The target is an HTH luxR-type domain-containing protein from Odoribacteraceae.

Target sequence: MPDELILFEKMQQGDTSALEYFFREYTDVLYYRAFGFVKDSSVSEDIVQEVFIRFWQLRKNLKITDSVVGYLCKAVDHRCQNYLEHLKVKHHYEESQRWEIMEEEVSEDEEELNIMRERLNVFVDSLPEKCREIFILACIEGLKYKEVGERLDVSVNTVKTQLKSAYSKLRAEFNEKDLEIIALLIFLGYM

Starting minibinder sequence: MDRMLFRMIKLLESNPRFRELGRALREALEERNPSPEELKELRRRLTAVFERALEGEEEDKREVLARFLRVVGAFVGPEEAERLARRFIEEMER

A model of the two together, with the target as the first chain:
């Protein structure tokens, strides 16, 4: 892990690569911290984005002596507390809109998952026929390799070889972030 | 924006079999308020489970899910881990 205080000094001087590093490194932490307060995915995203925008805007005047992530967490906490205070004041006005916001939020997340399901289906369809049959039985239907071999009249070693080939192609097709979601889709039995 | 853990929780919650597991993980993240190091370690261990599963080793899908549950269970605490393990065993004994 690079020395974050040195990297922060570079950011103060205008280095956008330094900002990118902090963004990639800490987005998940800040998001879940915000979500713990506000219980809303869209609001949590907005708060995290605002924190990074303000972090950049105020960079020249910030004095961070201990921890960059510590500063960012405090900024998230403060914005969440302000949001909750404003929510108390606006409680009655926004009750009629609450369920529509929740449905829109769910729809956006489901759209991303549906896109991943579709990409997985296209990938599976692109496999050679024997490889595809083995992949579906072993990975999606969850049969043990011996059972797959018995059903398809092939050796266990053939099953392993075909699965390694399929996984190699999967790694070549999807980036690392998408692979974790794709793996979960596979092992939950989607598609 | 990389919301990997959130996406995993949503995926778990969307499947009736794993809804309680997803809820438990969500609640643990919210209640524990984990440090950046704790979240990076949890994510690293989850990634390792799935990377190993995708290497074509001699494991069935149940063993992958058991490893996944072990990682999540260590994070949510021993009492919750026992509950999740019982639920997992029940779901796998169809």
């Amino acid at each position: 892990m690079p020395d974050e205080l040195i990297l922060f000094e570079k950011m103060q001087q205008g280095d956008t690569s330094a900002l990118e590093y902090f963004f990639r490194e800490y987005t998940d932490v800040l998001y879940y911290r915000a979500f713990g307060f506000v219980k809303d995915s869209s609001v949590s995203e907005d708060i995290v984005q605002e924190v990074f925008i303000r972090f950049w805007q105020l960079r020249k005047n910030l004095k961070i002596t201990d921890s960059v992530v510590g500063y960012l967490c405090k900024a998230v906490d403060h914005r969440c507390q302000n949001y909750l205070e404003h929510l108390k004041v606006k409680h009655h006005y926004e009750e009629s809109q609450r369920w529509e916001i929740m449905e829109e939020e769910v729809s956006e997340d489901e759209e991303e998952l549906n896109i991943m399901r579709e990409r997985l289906n296209v990938f599976v369809d692109s496999l050679p026929e024997k490889c595809r049959e083995i992949f579906i039985l072993a990975c999606i239907e969850g049969l043990k390799y011996k059972e797959v071999g018995e059903r398809l009249d092939v050796s266990v070693n053939t099953v392993k070889t075909q699965l390694k080939s399929a996984y190699s192609k999967l790694r070549a097709e999807f980036n690392e972030k998408d692979l974790e979601i794709i793996a979960l889709l596979i092992f939950l039995g989607y598609m | 924006m990389d919301r990997m853990l959130f996406r995993m929780i949503k995926l778990l919650e969307s499947n009736p079999r794993f809804r309680e597991l997803g809820r438990a993980l969500r609640e643990a993240l919210e209640e524990r308020n984990p440090s950046p190091e704790e979240l990076k370690e949890l994510r690293r261990r989850l990634t390792a489970v799935f990377e190993r599963a995708l290497e074509g080793e001699e494991e069935d899908k149940r063993e992958v899910l058991a490893r996944f549950l072990r990682v999540v269970g260590a994070f949510v605490g021993p009492e919750e881990a026992e509950r999740l393990a019982r639920r997992f065993i029940e779901e796998m004994e169809r």

All structures and effects here are computed rather than measured, with each effect coming from a comparison of predicted interfaces.

Computationally, the binder carrying p.Leu5Gly and p.Leu11Ile binds less favorably than the parent sequence, meaning the best design so far. Both changes sit in helix 1, where Leu5 has no steady target contact and Leu11 rests against the target's Leu113, Leu184 and Leu188. The variant cannot be placed reliably. Glycine may loosen the helix, or isoleucine may fit that hydrophobic patch poorly.

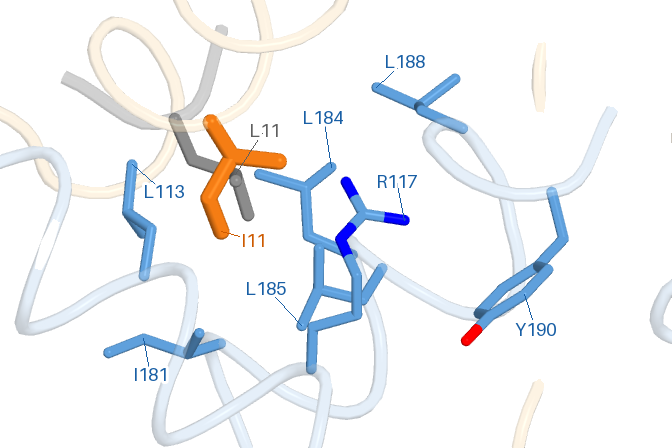
p.Leu11Ile near target Leu113, Leu184 and Leu188, with the old side chain gray, the new one orange and the target's residues blue. Dashes in these pictures mark polar contacts in a single prediction; the text counts only contacts that most of the models share.

With p.Arg7Leu, predicted target binding is enhanced. In helix 1, Arg7 forms a salt bridge with target Glu112 and touches Ile181. Leucine instead lies against target Asp109 and Leu113, and the binder shifts, bringing its Ile9 to target Trp99 and its Glu41 to target Tyr32 and Phe35. Nonpolar packing seems worth more here than the charge pair. This becomes the parent sequence.

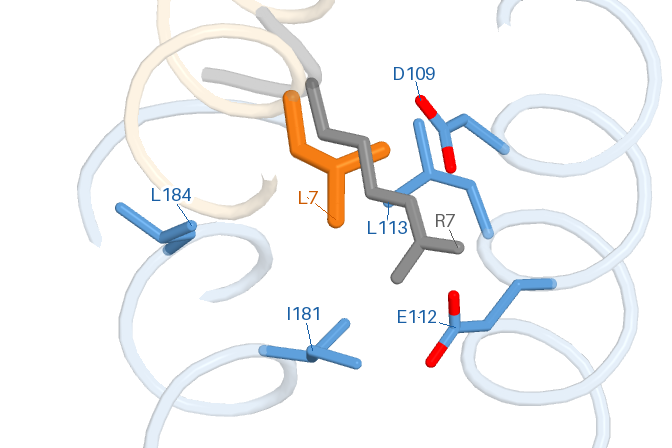
p.Arg7Leu with target Asp109, Glu112 and Leu113, the old binder laid onto the new pose.

The p.Thr47Arg variant is predicted to be affinity-enhancing. Thr47, in helix 3, simply touches target Glu180, whereas the longer, positive arginine forms salt bridges with both Glu176 and Glu180. That charge match probably explains the gain, although the pose also moves, giving binder Glu58 a backbone hydrogen bond to target Tyr145. The change is carried forward.

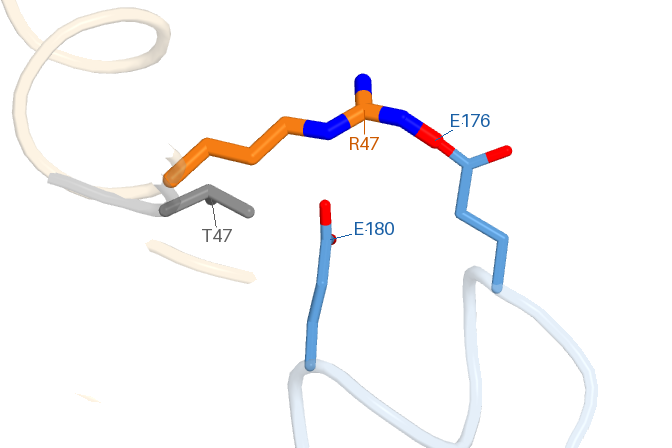
p.Thr47Arg beside target Glu176 and Glu180, the old binder laid onto the new pose.

Given p.Arg3Lys, p.Met8Ala, p.Phe50Leu and p.Leu65Ser, the model expects improved binding. In helix 1, Lys3 makes a salt bridge with target Asp109, which arginine only grazed, while Ala8 gives up most of methionine's contact with target Leu184. Leu50 in helix 3 keeps target Ala183 and Leu184 but lets go of Phe187. In helix 4, Ser65 trades leucine's contact with target Met191 for a hydrogen bond to the Phe187 backbone. The pose shifts too, and no single change can take the credit. All four are kept.

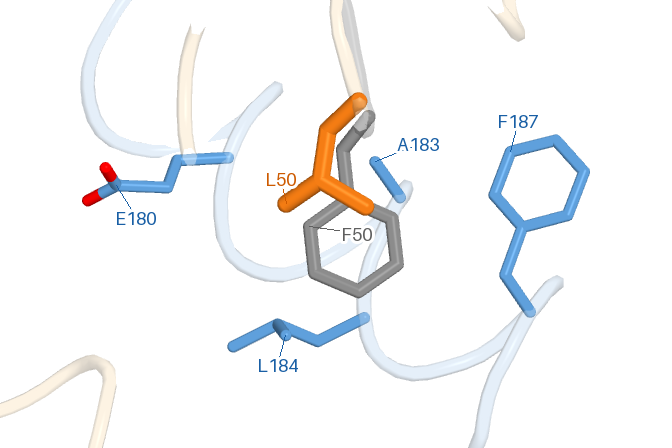
p.Phe50Leu with target Ala183, Leu184 and Phe187, the old binder laid onto the new pose.

The p.Glu38Met and p.Gly56Trp variant should bind far less avidly than the parent sequence. Met38, in helix 3, loses glutamate's contact with target Gly36. Loop residue Gly56 hardly reaches the target, while tryptophan spreads across its Tyr145, Lys160, Leu163, Lys164 and Tyr167. However, the binder moves and loses contacts with target Arg98, Trp99 and Ile101. The added bulk may be levering it out of position, though the two changes are not separated.

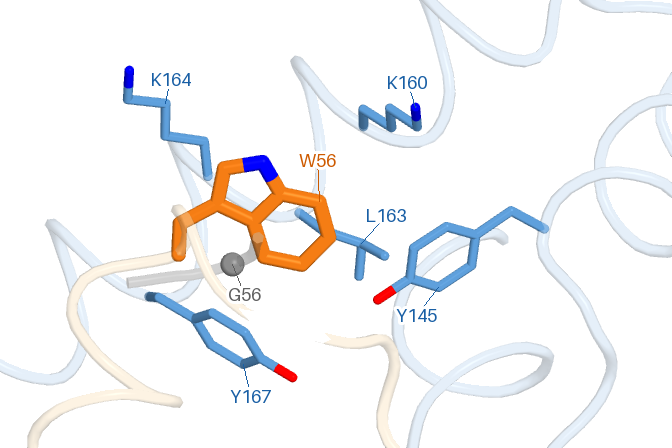
p.Gly56Trp among target Tyr145, Lys160, Leu163, Lys164 and Tyr167.

In the calculations, the binder carrying p.Lys61Val and p.Ala74Tyr, both in helix 4, compares unfavorably with the parent sequence. Lys61 hydrogen-bonds to the target backbone at Cys139, Ile186 and Tyr190. Valine still touches target Cys139 and Phe187, but its side chain cannot donate those bonds, a plausible cost. Tyr74 also loses alanine's contact with target Asp28, and the pose shifts.

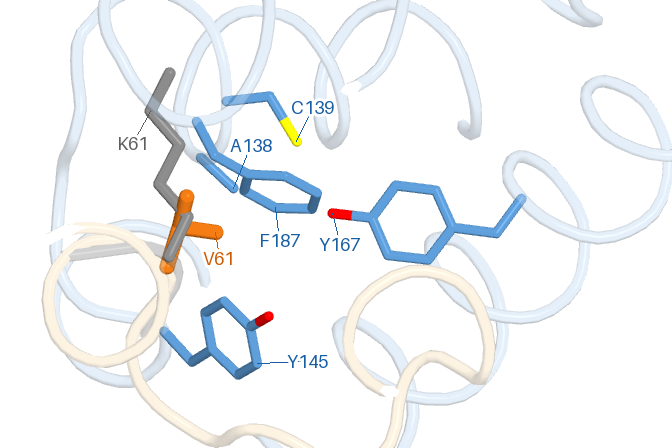
p.Lys61Val near target Cys139, Tyr145 and Phe187, the old binder laid onto the new pose.

With p.Met1Ile, p.Lys10Met, p.Phe18Leu and p.Phe88Leu, modelled binding is diminished. Met10 in helix 1 touches target Asp109, Glu110 and Leu113 but lacks lysine's salt bridge to Glu110. Leu18, in a loop, keeps phenylalanine's contact with target Met191, while Leu88 in helix 5 loses it. Ile1 brushes target Glu105, where methionine had no steady contact. The missing salt bridge is one suspect among several.

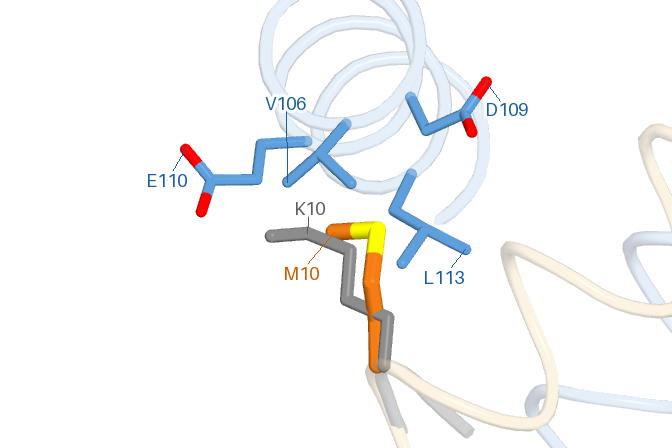
p.Lys10Met with target Asp109, Glu110 and Leu113, the old binder laid onto the new pose.

The combination of p.Leu42Trp and p.Glu58Lys is predicted to be strongly affinity-reducing. In the parent sequence, Leu42 in helix 3 skims target Tyr32, and loop residue Glu58 makes its backbone hydrogen bond to target Tyr145. No dependable binding position emerges for the variant. Tryptophan may be too large, or the charge reversal may be unwelcome near the target's lysines.

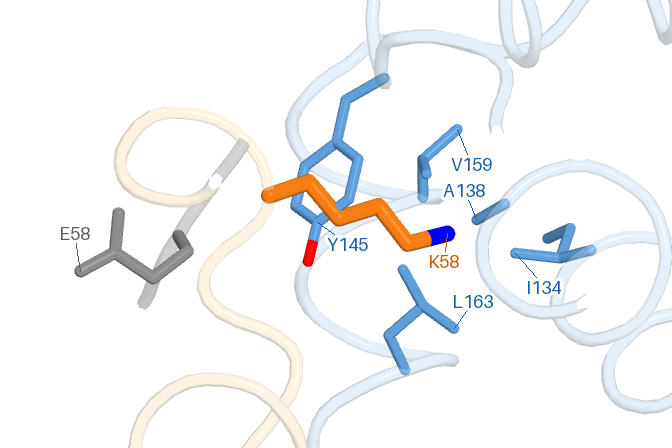
p.Glu58Lys near target Ala138, Tyr145 and Leu163, the variant laid onto the earlier design's pose.

Given p.Glu58Tyr alone, the model expects weaker binding. The backbone hydrogen bond to target Tyr145 survives, but distant helix 1 loses contacts with target Ile101, Leu113 and Glu180. The local contacts don't explain this. Since both replacements at position 58 remove a negative charge, that charge may matter.

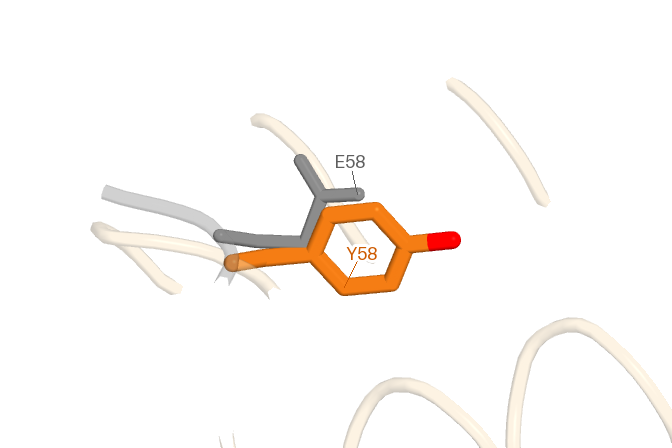
p.Glu58Tyr, the old binder laid onto the new pose, with no target residue close enough to draw.

The p.Glu41Phe and p.Ser65Gln variant should bind about as well as the parent sequence. In helix 3, Glu41 hydrogen-bonds to target Tyr31 and touches Phe35, whereas phenylalanine gives up that bond and lies against target Asp28, Tyr31, Tyr32 and Glu45. Gln65 preserves serine's bond to the target's Phe187 backbone. Gains and losses may cancel, and neither change is kept.

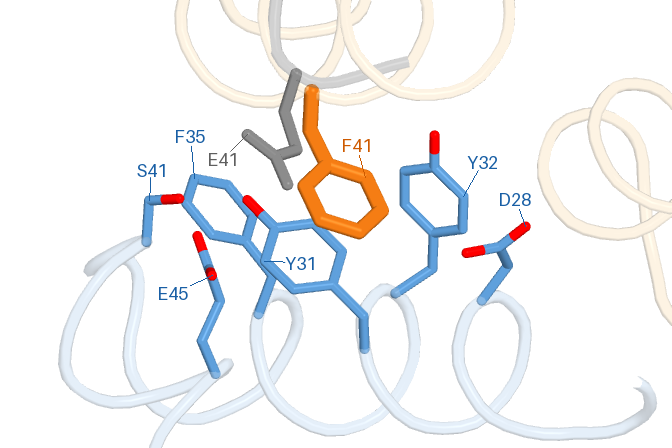
p.Glu41Phe among target Asp28, Tyr31, Tyr32, Phe35 and Glu45.

Computationally, the binder carrying p.Leu54Val binds less well than the parent sequence. Leu54, in helix 3, nestles among target Tyr167, Leu179, Ala183 and Phe187. Valine keeps only the Leu179 contact and a backbone hydrogen bond to target Arg171, and binder Arg47 loses its salt bridge to target Glu176. This hydrophobic pocket apparently needs leucine's reach.

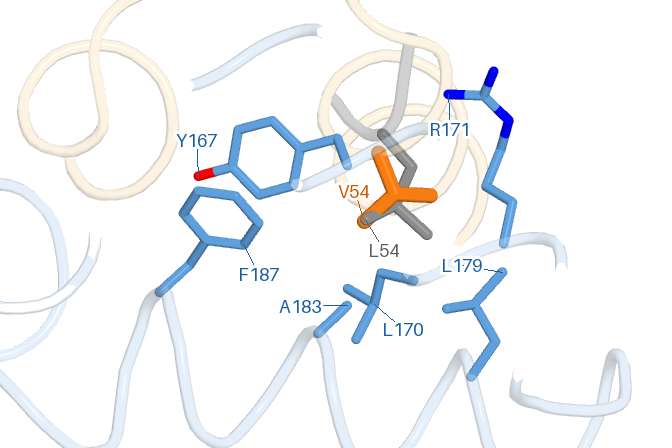
p.Leu54Val with target Tyr167, Leu179, Ala183 and Phe187, the old binder laid onto the new pose.

With p.Lys3Glu, p.Leu39Lys, p.Glu59Pro and p.Asp60Glu, predicted binding is sharply diminished, and the model finds no trustworthy arrangement. Glu3 puts a negative charge where lysine paired with target Asp109, and Lys39 replaces a helix 3 leucine resting on target Trp99. In the loop, Glu59 had a salt bridge to target Lys160 and a backbone bond to Tyr145, while Asp60 touched target Lys144. Proline has neither a charge nor a backbone NH, so several changes could be responsible.

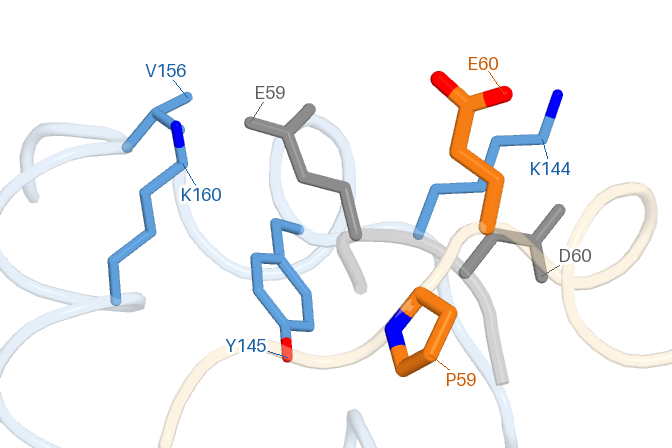
p.Glu59Pro and p.Asp60Glu near target Lys144, Tyr145 and Lys160, the variant laid onto the earlier design's pose.

The set p.Glu31Asp, p.Leu54Asn, p.Lys61His and p.Val71Ile is classed by the prediction as strongly affinity-reducing, with no reliable placement. Glu31 in helix 2 has no steady target contact, and Val71 in helix 4 only grazes target Tyr32. The likelier causes are polar asparagine in Leu54's hydrophobic pocket, and histidine being too short for Lys61's bonds to the target backbone, though neither is isolated.

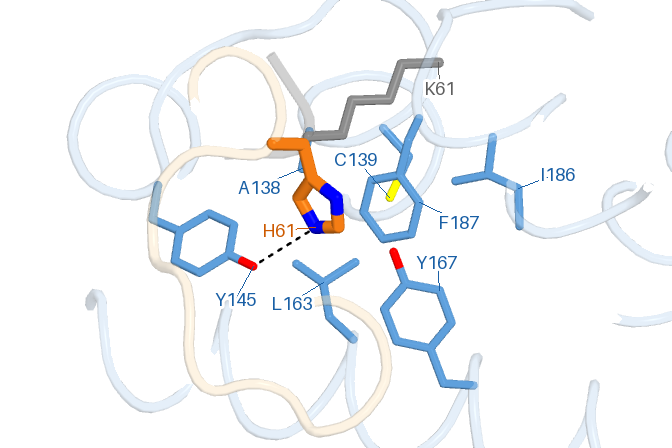
p.Lys61His near target Cys139, Tyr145, Ile186 and Phe187.

Given p.Lys10Phe, the model expects diminished binding. The ring touches target Glu110 and Leu113, but the salt bridge to Glu110 disappears, as it did with methionine. This time the change stands alone, which strengthens the inference that position 10 benefits from a positive charge.

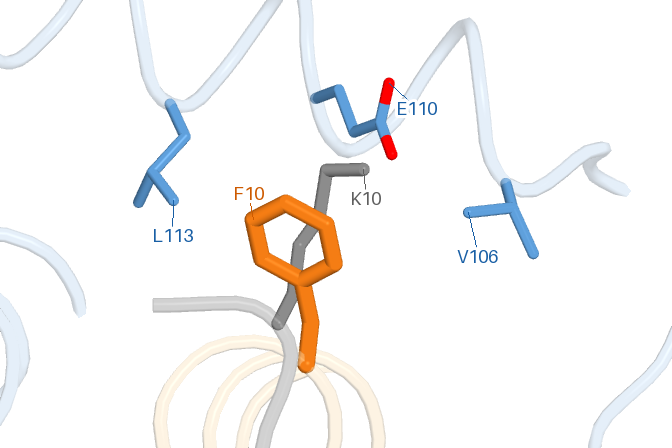
p.Lys10Phe beside target Val106, Glu110 and Leu113.

The p.Pro36Arg and p.Glu82Asp variant should bind more avidly than the parent sequence. Arg36, in helix 3, just reaches target Gln97, where proline had no steady contact. Asp82, in helix 5, remains near the like-charged target Glu25, as glutamate was. Elsewhere, the binder's loop at residues 57 to 60 rearranges its contacts, with Glu58 gaining a salt bridge to target Lys160. The changed residues' own contacts don't clearly account for the improvement. Both are kept.

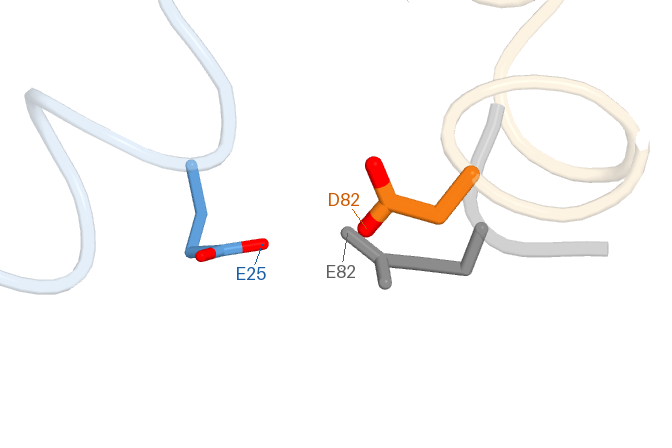
p.Glu82Asp beside target Glu25.

The best design overall carries p.Arg3Lys, p.Arg7Leu, p.Met8Ala, p.Pro36Arg, p.Thr47Arg, p.Phe50Leu, p.Leu65Ser and p.Glu82Asp. It is predicted to bind far better than the starting design, with a confidently modelled interface.

Final sequence: MDKMLFLAIKLLESNPRFRELGRALREALEERNPSREELKELRRRLRAVLERALEGEEEDKREVSARFLRVVGAFVGPEEADRLARRFIEEMER

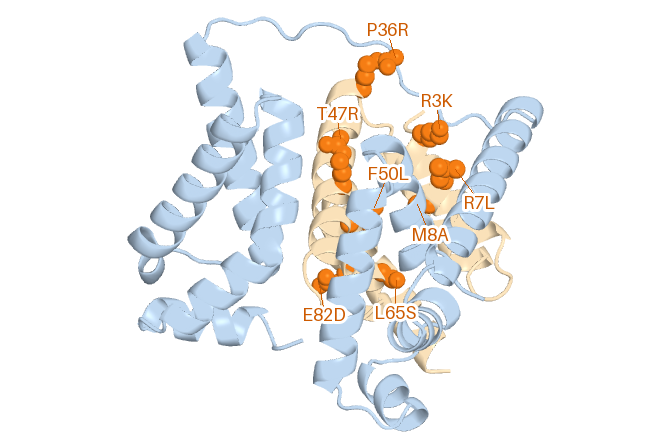
The final complex, with the target pale blue, the binder pale orange and side chains that differ from the start as orange spheres.

For this target, the predictions favor a hydrophobic center bordered by matched charges. Binder leucines at 7, 11, 50 and 54 cover target Leu113 and the nonpolar residues from Leu179 to Leu188, with the clearest evidence at 7 and 54. Around them, Arg47 pairs with target Glu180, Lys10 with Glu110 and Lys3 with the Asp109/Glu112 patch, while the acidic loop around binder Glu58 faces target Lys160. Helix 4 appears to want hydrogen-bond donors for the target backbone: a long lysine at 61 and a polar residue such as serine at 65.

The predictions argue against shortening Leu54, swapping Lys10 for a hydrophobic residue or removing the acid at 58. Replacing Lys61 and putting tryptophan at 42 or 56 also look risky, although those changes appear only in combinations. A larger side chain that touches more of the target does not by itself improve predicted binding.